A minibinder against a bacterial ATP-grasp domain-containing protein

The starting design was a 68-residue minibinder that laid its β-strands against a bacterial ATP-grasp domain-containing protein. All structures and binding effects described here were predicted by computation rather than measured.

Target sequence: MPLKIGILTTQDVEENRLLVEAAEKRGHQATLLYHTKCSLSICQNSPEIYYEGQPIGKEFDIIIPRVDKPHPEYALTVLRQFEAMHIFTSETARAISIARDKLLCAQRLLKENIPFPSTGFAYSKEDFHNIIKTVGGVPLIIKLVEGTEGVGVFLADDMKHAVNLLKTFKQLSTPLIAQKFIEESSGKDIRAFVCGGRVMAAIQRESEDNDFRANVSQGGIATVIKLTEEEEEICIKAARALKINVAGVDLIRSNQGPLIIEINASLNFARKYMEDAGIDAADIIVGFAVDKYKEGLKNAA

Starting binder sequence: MLEEVIEKIKKLLEKHNIEFDIKDVKESKNFLMIKLKDGSNVFYFYRQKLVVFVDKKNKVLQLELDEE

The two are predicted to dock like this:
Amino acid sequence: MPLKIGILTTQDVEENRLLVEAAEKRGHQATLLYHTKCSLSICQNSPEIYYEGQPIGKEFDIIIPRVDKPHPEYALTVLRQFEAMHIFTSETARAISIARDKLLCAQRLLKENIPFPSTGFAYSKEDFHNIIKTVGGVPLIIKLVEGTEGVGVFLADDMKHAVNLLKTFKQLSTPLIAQKFIEESSGKDIRAFVCGGRVMAAIQRESEDNDFRANVSQGGIATVIKLTEEEEEICIKAARALKINVAGVDLIRSNQGPLIIEINASLNFARKYMEDAGIDAADIIVGFAVDKYKEGLKNAA
Amino acid sequence: MLEEVIEKIKKLLEKHNIEFDIKDVKESKNFLMIKLKDGSNVFYFYRQKLVVFVDKKNKVLQLELDEE
Repeated sequence: MPLKIGILTTQDVEENRLLVEAAEKRGHQATLLYHTKCSLSICQNSPEIYYEGQPIGKEFDIIIPRVDKPHPEYALTVLRQFEAMHIFTSETARAISIARDKLLCAQRLLKENIPFPSTGFAYSKEDFHNIIKTVGGVPLIIKLVEGTEGVGVFLADDMKHAVNLLKTFKQLSTPLIAQKFIEESSGKDIRAFVCGGRVMAAIQRESEDNDFRANVSQGGIATVIKLTEEEEEICIKAARALKINVAGVDLIRSNQGPLIIEINASLNFARKYMEDAGIDAADIIVGFAVDKYKEGLKNAA
Repeated sequence: MLEEVIEKIKKLLEKHNIEFDIKDVKESKNFLMIKLKDGSNVFYFYRQKLVVFVDKKNKVLQLELDEE
């Protein structure tokens, strides 16, 4: 039975075309919806979403959200409208919001006893010195609560500079978190592709030029790897803790075992390493969304 | 315009003897981040019109960006 799939996207990227192709190969219709071209009618008797002025909010069986910059908050606003109109979405706006907030993410990992580097946060500048001490002092990682692609990530090795950095950004209404630096993993991390409670692929990323950040967007090297059983378990548990179905889960290997660093919604999968891993990520994502939608129909019947 | 803002930031930082050699530029909701090739970072906060330079040792310099 053909389904109508809307791909709610914030960017014009190759992943969009791959998702459309995967849906069409499965016999479905797929439409790209750029978030900023959507407008909303919020009312009880005839709620609607308009795309470039045309009503489209009731035309879809499934919404697959792809939320990144620019204006991710508006993409989530549009997604909430679909949810409020009882259209099935493969991810919820709430799950994506939590994944995008490093402080909330850390608190969810704590709640579910999932290992992560010691993390500190304070509202008042008077407490900044203490939270740095509680995570083990300098050197430490300081980073934005909400940021991607290494934006606002600092390795601080001086207490006065670290405190001043926290104060500076706090005064600019852009709060930072303090996090223990795991020196043995410097410049290396692992990205796991998690979908529907399974690890579909994993890569190890390594920085060039002694940068402590390992992600590929910083010019690093990526190699397909196999996770240990323990590593797979914590990646799956982490995605479940945030109730996110499709995620890039970032982790590091420490002397005390694997630690979760970040959970990324709407991971970038149109990269060489996905081809090297031998998986069709777009097909996995679409297939999951379709299967989940059909499970919902069977349970309602 | 983004290019005009970056040129103003360059002139401001050069007045403070800071080499402005861009490696990457990233936009965020509240600020523009410019990564320099030497590992330093520049943040331009749109609302405050404030340039925050963070050197490799995380020492902070705050500079107002004049509008003409």

Binder F31, F43 and F45 covered a largely nonpolar target surface that included V151, F154, F169 and L172. Binder L50, V54 and V60 lined the target helix carrying L165, T168 and L172. At the edge, binder N58 hydrogen-bonded to the backbone of target L155, while binder K35 lay near the like charge of target R213.

Mutant 1. With F31→G + N58→A + Q62→E, the binder was predicted to bind less readily than the starting design. Glycine gave up the ring's contacts with target L144, V151 and T174, and alanine lost the hydrogen bond to target L155 and the contact with L165. E62 gained a hydrogen bond to target T168, which apparently did not compensate.

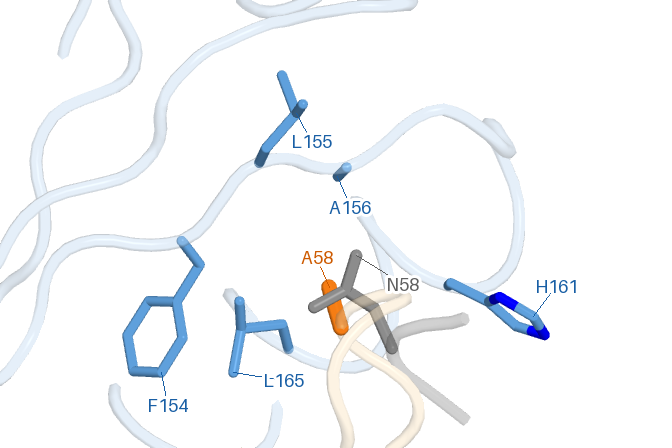
N58→A beside target F154, L155, A156, H161 and L165, with the old side chain gray, the new one orange and the target's residues blue. Each close-up shows one of several predicted models, with close polar atoms joined by dashes; the text counts only contacts that most of the models share.

Mutant 2. The predicted effect of E27→D + F43→M + V60→Y on affinity was strongly detrimental. No reliable pose emerged, leaving the new contacts unknown. Methionine replaced a strand 3 ring that had rested on target G152, F154 and F169, and tyrosine may have been too bulky for valine's place against target L165 and T168.

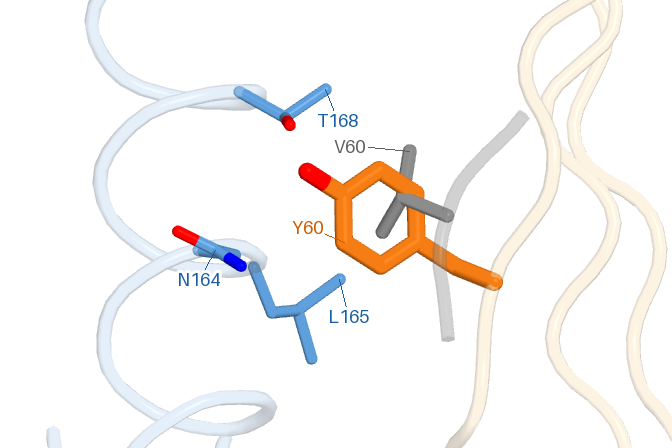
V60→Y near target N164, L165 and T168.

Mutant 3. The F31→Y + F45→I + N58→W variant's predicted affinity decreased sharply. The binder could not be placed with confidence. The substitutions added a hydroxyl at one mostly nonpolar contact, removed the ring lying on target F169, L172 and T174, and swapped a small hydrogen-bonding residue for a large one. Any of these could have contributed.

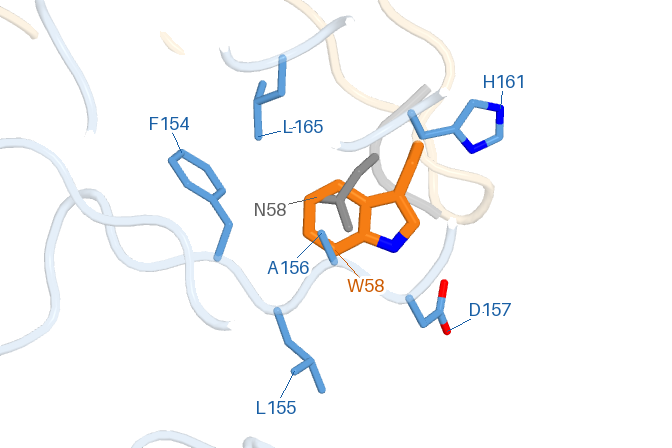
N58→W with target F154, L155, A156, D157, H161 and L165.

Mutant 4. After F45→N + Q48→Y + K57→R, the complex was expected to form much less readily. Y48 still touched target L172, and R57 kept the backbone hydrogen bond to target H161. N45, however, reached only L172, losing target F169 and T174. A small polar side chain probably covered this greasy patch poorly.

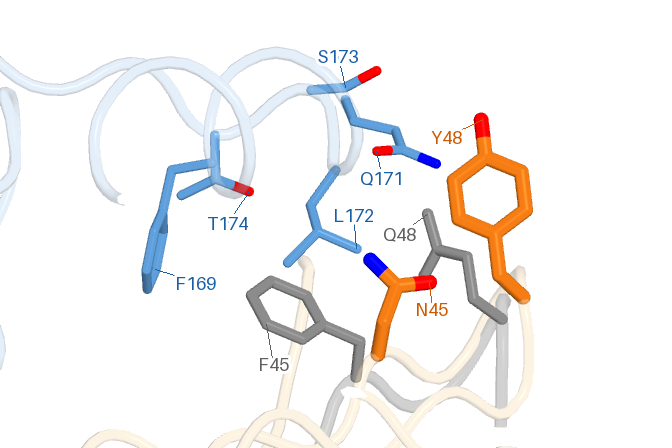
F45→N and Q48→Y with target F169, Q171, L172, S173 and T174.

Mutant 5. With K35→D + F45→V + Q62→S, the binder was predicted to bind far less readily. Aspartate could in principle attract target R213, but there was no dependable pose in which to check. Valine and serine both shortened side chains that had touched the target helix, and valine was probably too small to stand in for the ring.

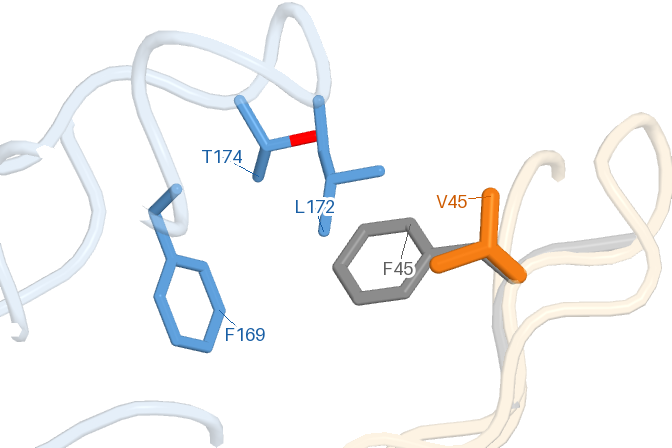
F45→V, laid onto the earlier design's pose, with target F169, L172 and T174.

Mutant 6. The computed effect of K29→A + F43→Y + F45→M on affinity was severely detrimental. The binder's position became uncertain. Its K29 had only grazed target E73, so suspicion fell on the two strand 3 phenylalanines, which shared target F169. Keeping one position aromatic and the other hydrophobic was not enough in this combination.

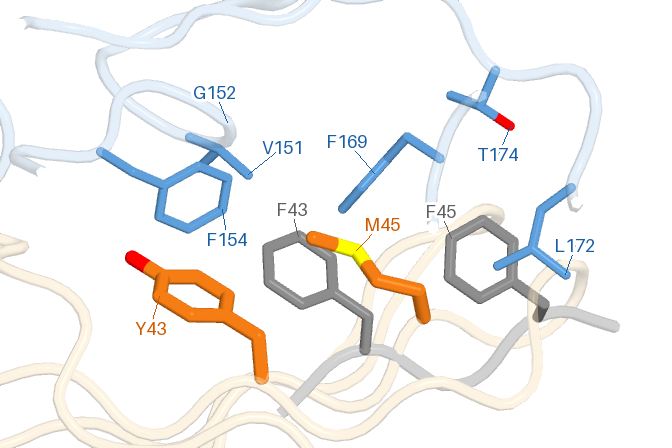
F43→Y and F45→M with target V151, G152, F154, F169, L172 and T174.

Mutant 7. The K35→M + F45→H + K59→F variant's modelled affinity fell steeply. M35 removed the like charge near target R213 and touched V151, while F59 retained little of lysine's contact with target H161. H45 met target L172 and hydrogen-bonded to its backbone but lost F169 and T174, suggesting that a polar ring was a poor replacement for phenylalanine.

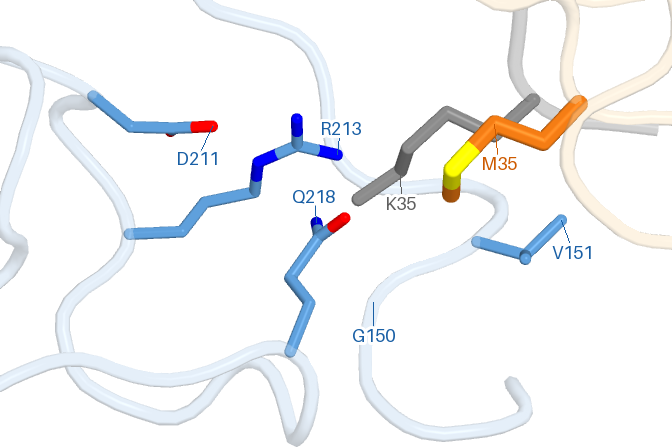
K35→M near target G150, V151, D211, R213 and Q218.

Mutant 8. Following F31→Q + F43→M + K57→Y, the complex was expected to form far less readily. No convincing pose was found. Binder K57 had bonded to target H161 through its backbone, which tyrosine could also supply, so the loss of two rings from the nonpolar face seemed the likelier cause.

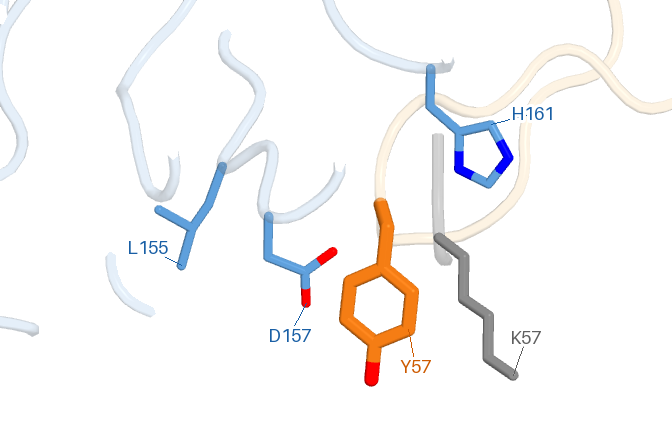
K57→Y, laid onto the earlier design's pose, with target L155, D157 and H161.

Mutant 9. With F31→S + V52→H + K59→T, the binder was predicted to bind much less readily. Its placement was again unreliable. Serine removed the strand 2 ring, and threonine shortened a side chain that had leaned on target H161. Histidine may also have been too large or polar where valine had just brushed target T168 and L172.

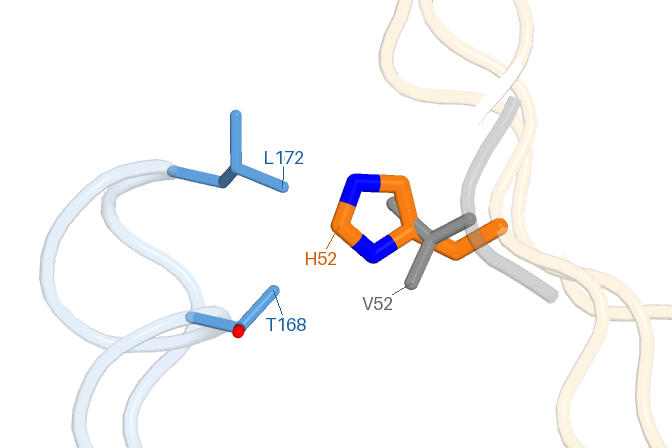
V52→H beside target T168 and L172.

Mutant 10. The expected effect of K29→R + F45→L + K57→E on affinity was strongly detrimental. No trustworthy pose remained. Leucine preserved hydrophobicity at binder position 45 but lacked the flat face that had spanned target F169, L172 and T174. Shape may therefore have mattered, although the charge reversal at binder position 57 could not be excluded.

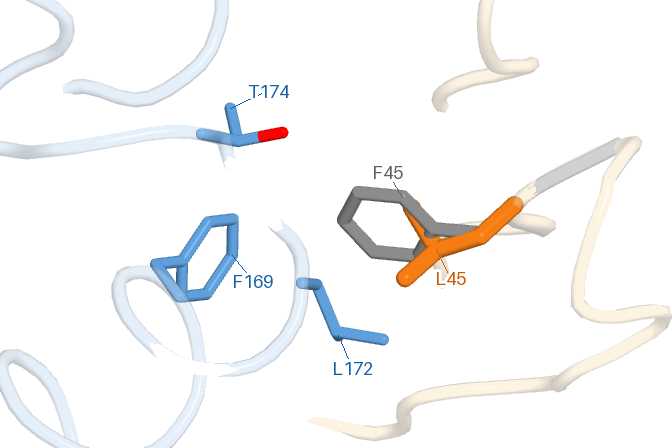
F45→L, laid onto the earlier design's pose, with target F169, L172 and T174.

Mutant 11. The K26→R + F31→V + F43→K variant's predicted affinity decreased greatly. Its contacts could not be established. Valine offered less surface to target L144 and V151, and lysine in the old pose would have put a charge against target F154 and F169, a plausible penalty. The starting design remained the best design so far.

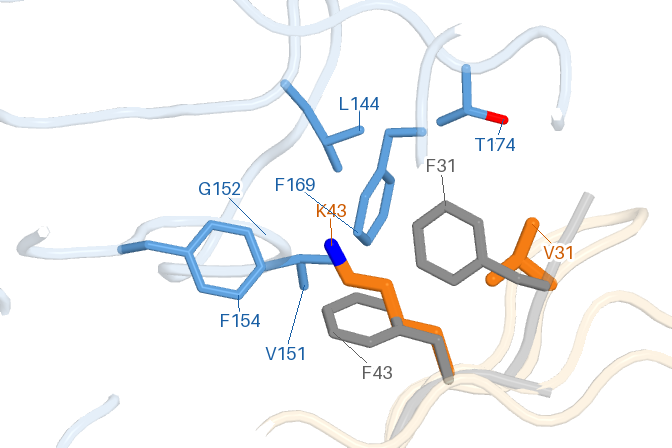
F43→K and F31→V, laid onto the earlier design's pose, with target L144, V151, G152, F154, F169 and T174.

Mutant 12. After K29→D + N41→Q + Q48→Y, the complex was expected to form more readily. Loop residue D29 hydrogen-bonded to both the side chain and backbone of target H71, which lysine had not engaged. On strand 3, N41 had only skimmed target F154, whereas the longer glutamine lay against it and bonded to the backbone of G152 and V153. Y48 stayed on target L172 and added a hydrogen bond to S173, while binder F31 lost target T174. The gain probably came from adding polar contacts around the retained rings, though no single substitution could be credited. All three were carried forward.

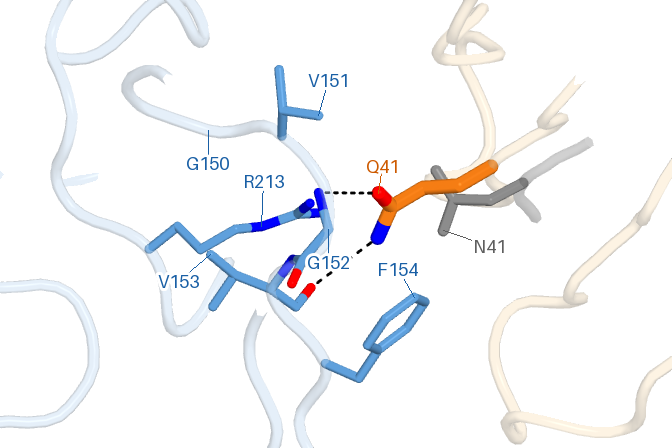
N41→Q with target G150, V151, G152, V153, F154 and R213.

Mutant 13. With M33→Y + K35→L + N58→A added, the binder was predicted to bind more readily than mutant 12. Y33 preserved methionine's contact with target V151, and neutral L35, only lightly touching target R213, plausibly relieved repulsion. Binder V52 settled against target T168 and F169. A58 again gave up the bond to target L155, showing that it was dispensable here and casting more suspicion on F31→G in mutant 1. This became the best design so far.

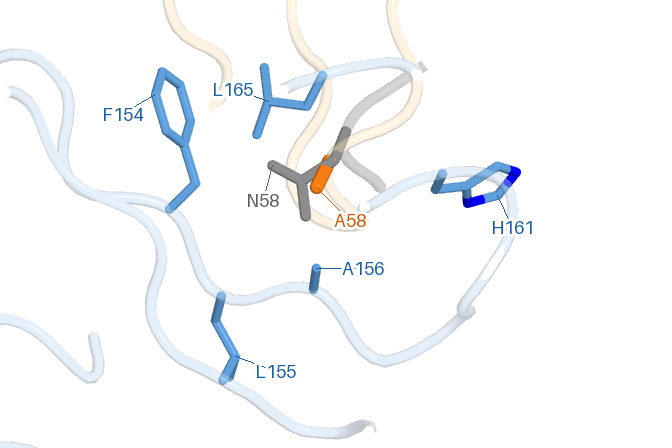
N58→A with target F154, L155, A156, H161 and L165.

Mutant 14. The predicted effect of D24→E + E27→N + K57→Q on affinity, relative to mutant 13, was negligible. On strand 1, E24 and N27 merely grazed target Q218 and K69, respectively. Q57 kept the hydrogen bond to target H161, as expected for a bond made by the binder's backbone. The substitutions were not retained.

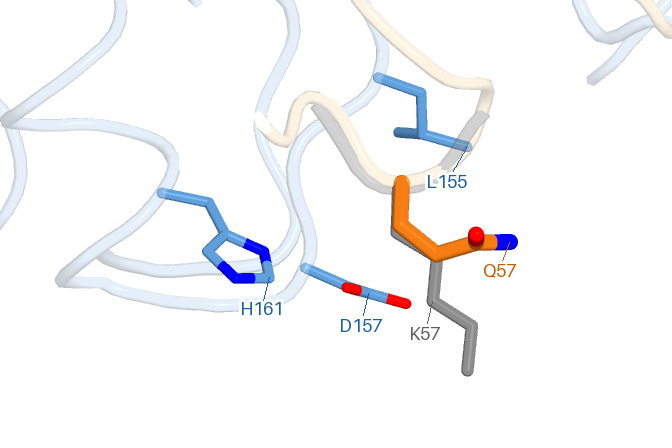
K57→Q near target L155, D157 and H161.

Mutant 15. The K23→F + E27→S + F43→I variant's predicted affinity decreased relative to mutant 13. F23 traded a salt bridge with target D209 for contact with Q218, and S27 remained peripheral. I43 held target F154 but lost G152 and F169, and binder Q41 lost its bond to G152. Isoleucine apparently could not span the site as the ring had.

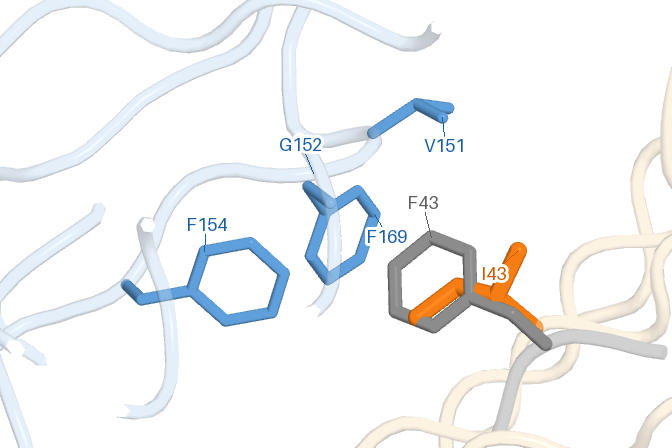
F43→I with target V151, G152, F154 and F169.

Mutant 16. After K23→F + K26→I + L35→R, the complex was expected to form about as readily as that of mutant 13, which was kept. F23 again lost the salt bridge, which pointed toward F43→I as the main liability in mutant 15. I26 gained contact with target K69, and R35 restored a positive charge near target R213. Either that repulsion was modest or the new packing offset it.

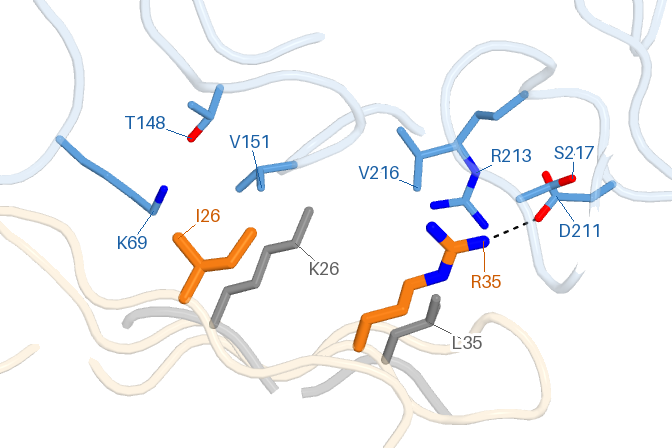
L35→R and K26→I with target K69, T148, V151, D211, R213, V216 and S217.

The best design overall was mutant 13, carrying K29→D + M33→Y + K35→L + N41→Q + Q48→Y + N58→A. It had a confidently modelled interface and was predicted to bind better than the start.

Final binder sequence: MLEEVIEKIKKLLEKHNIEFDIKDVKESDNFLYILLKDGSQVFYFYRYKLVVFVDKKAKVLQLELDEE

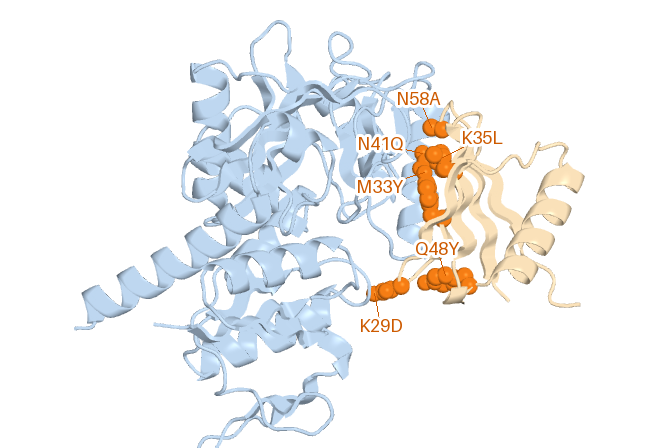
The final complex, with the target pale blue, the binder pale orange and side chains differing from the start shown as orange spheres.

The predictions favored phenylalanine at binder positions 31, 43 and 45, covering target V151, F154, F169 and L172. Every mutant that replaced any of them lost predicted affinity, whether with a smaller, polar, charged or even tyrosine side chain, although other substitutions always came too. Compact hydrophobic residues at binder positions 50, 52, 54 and 60 lined the target helix, and the mutants with rings at 52 or 60 fared poorly.

Around this core, the favored combination placed binder D29 at target H71, Q41 at the target's G152 and V153 backbone, and tyrosines 33 and 48 on target V151 and L172. A neutral residue at binder position 35 accompanied a predicted gain but did not appear essential, and positions 23, 24, 27, 57 and 58 tolerated some change. Above all, the predictions favored adding hydrogen bonds at the rim without giving up the central phenylalanines.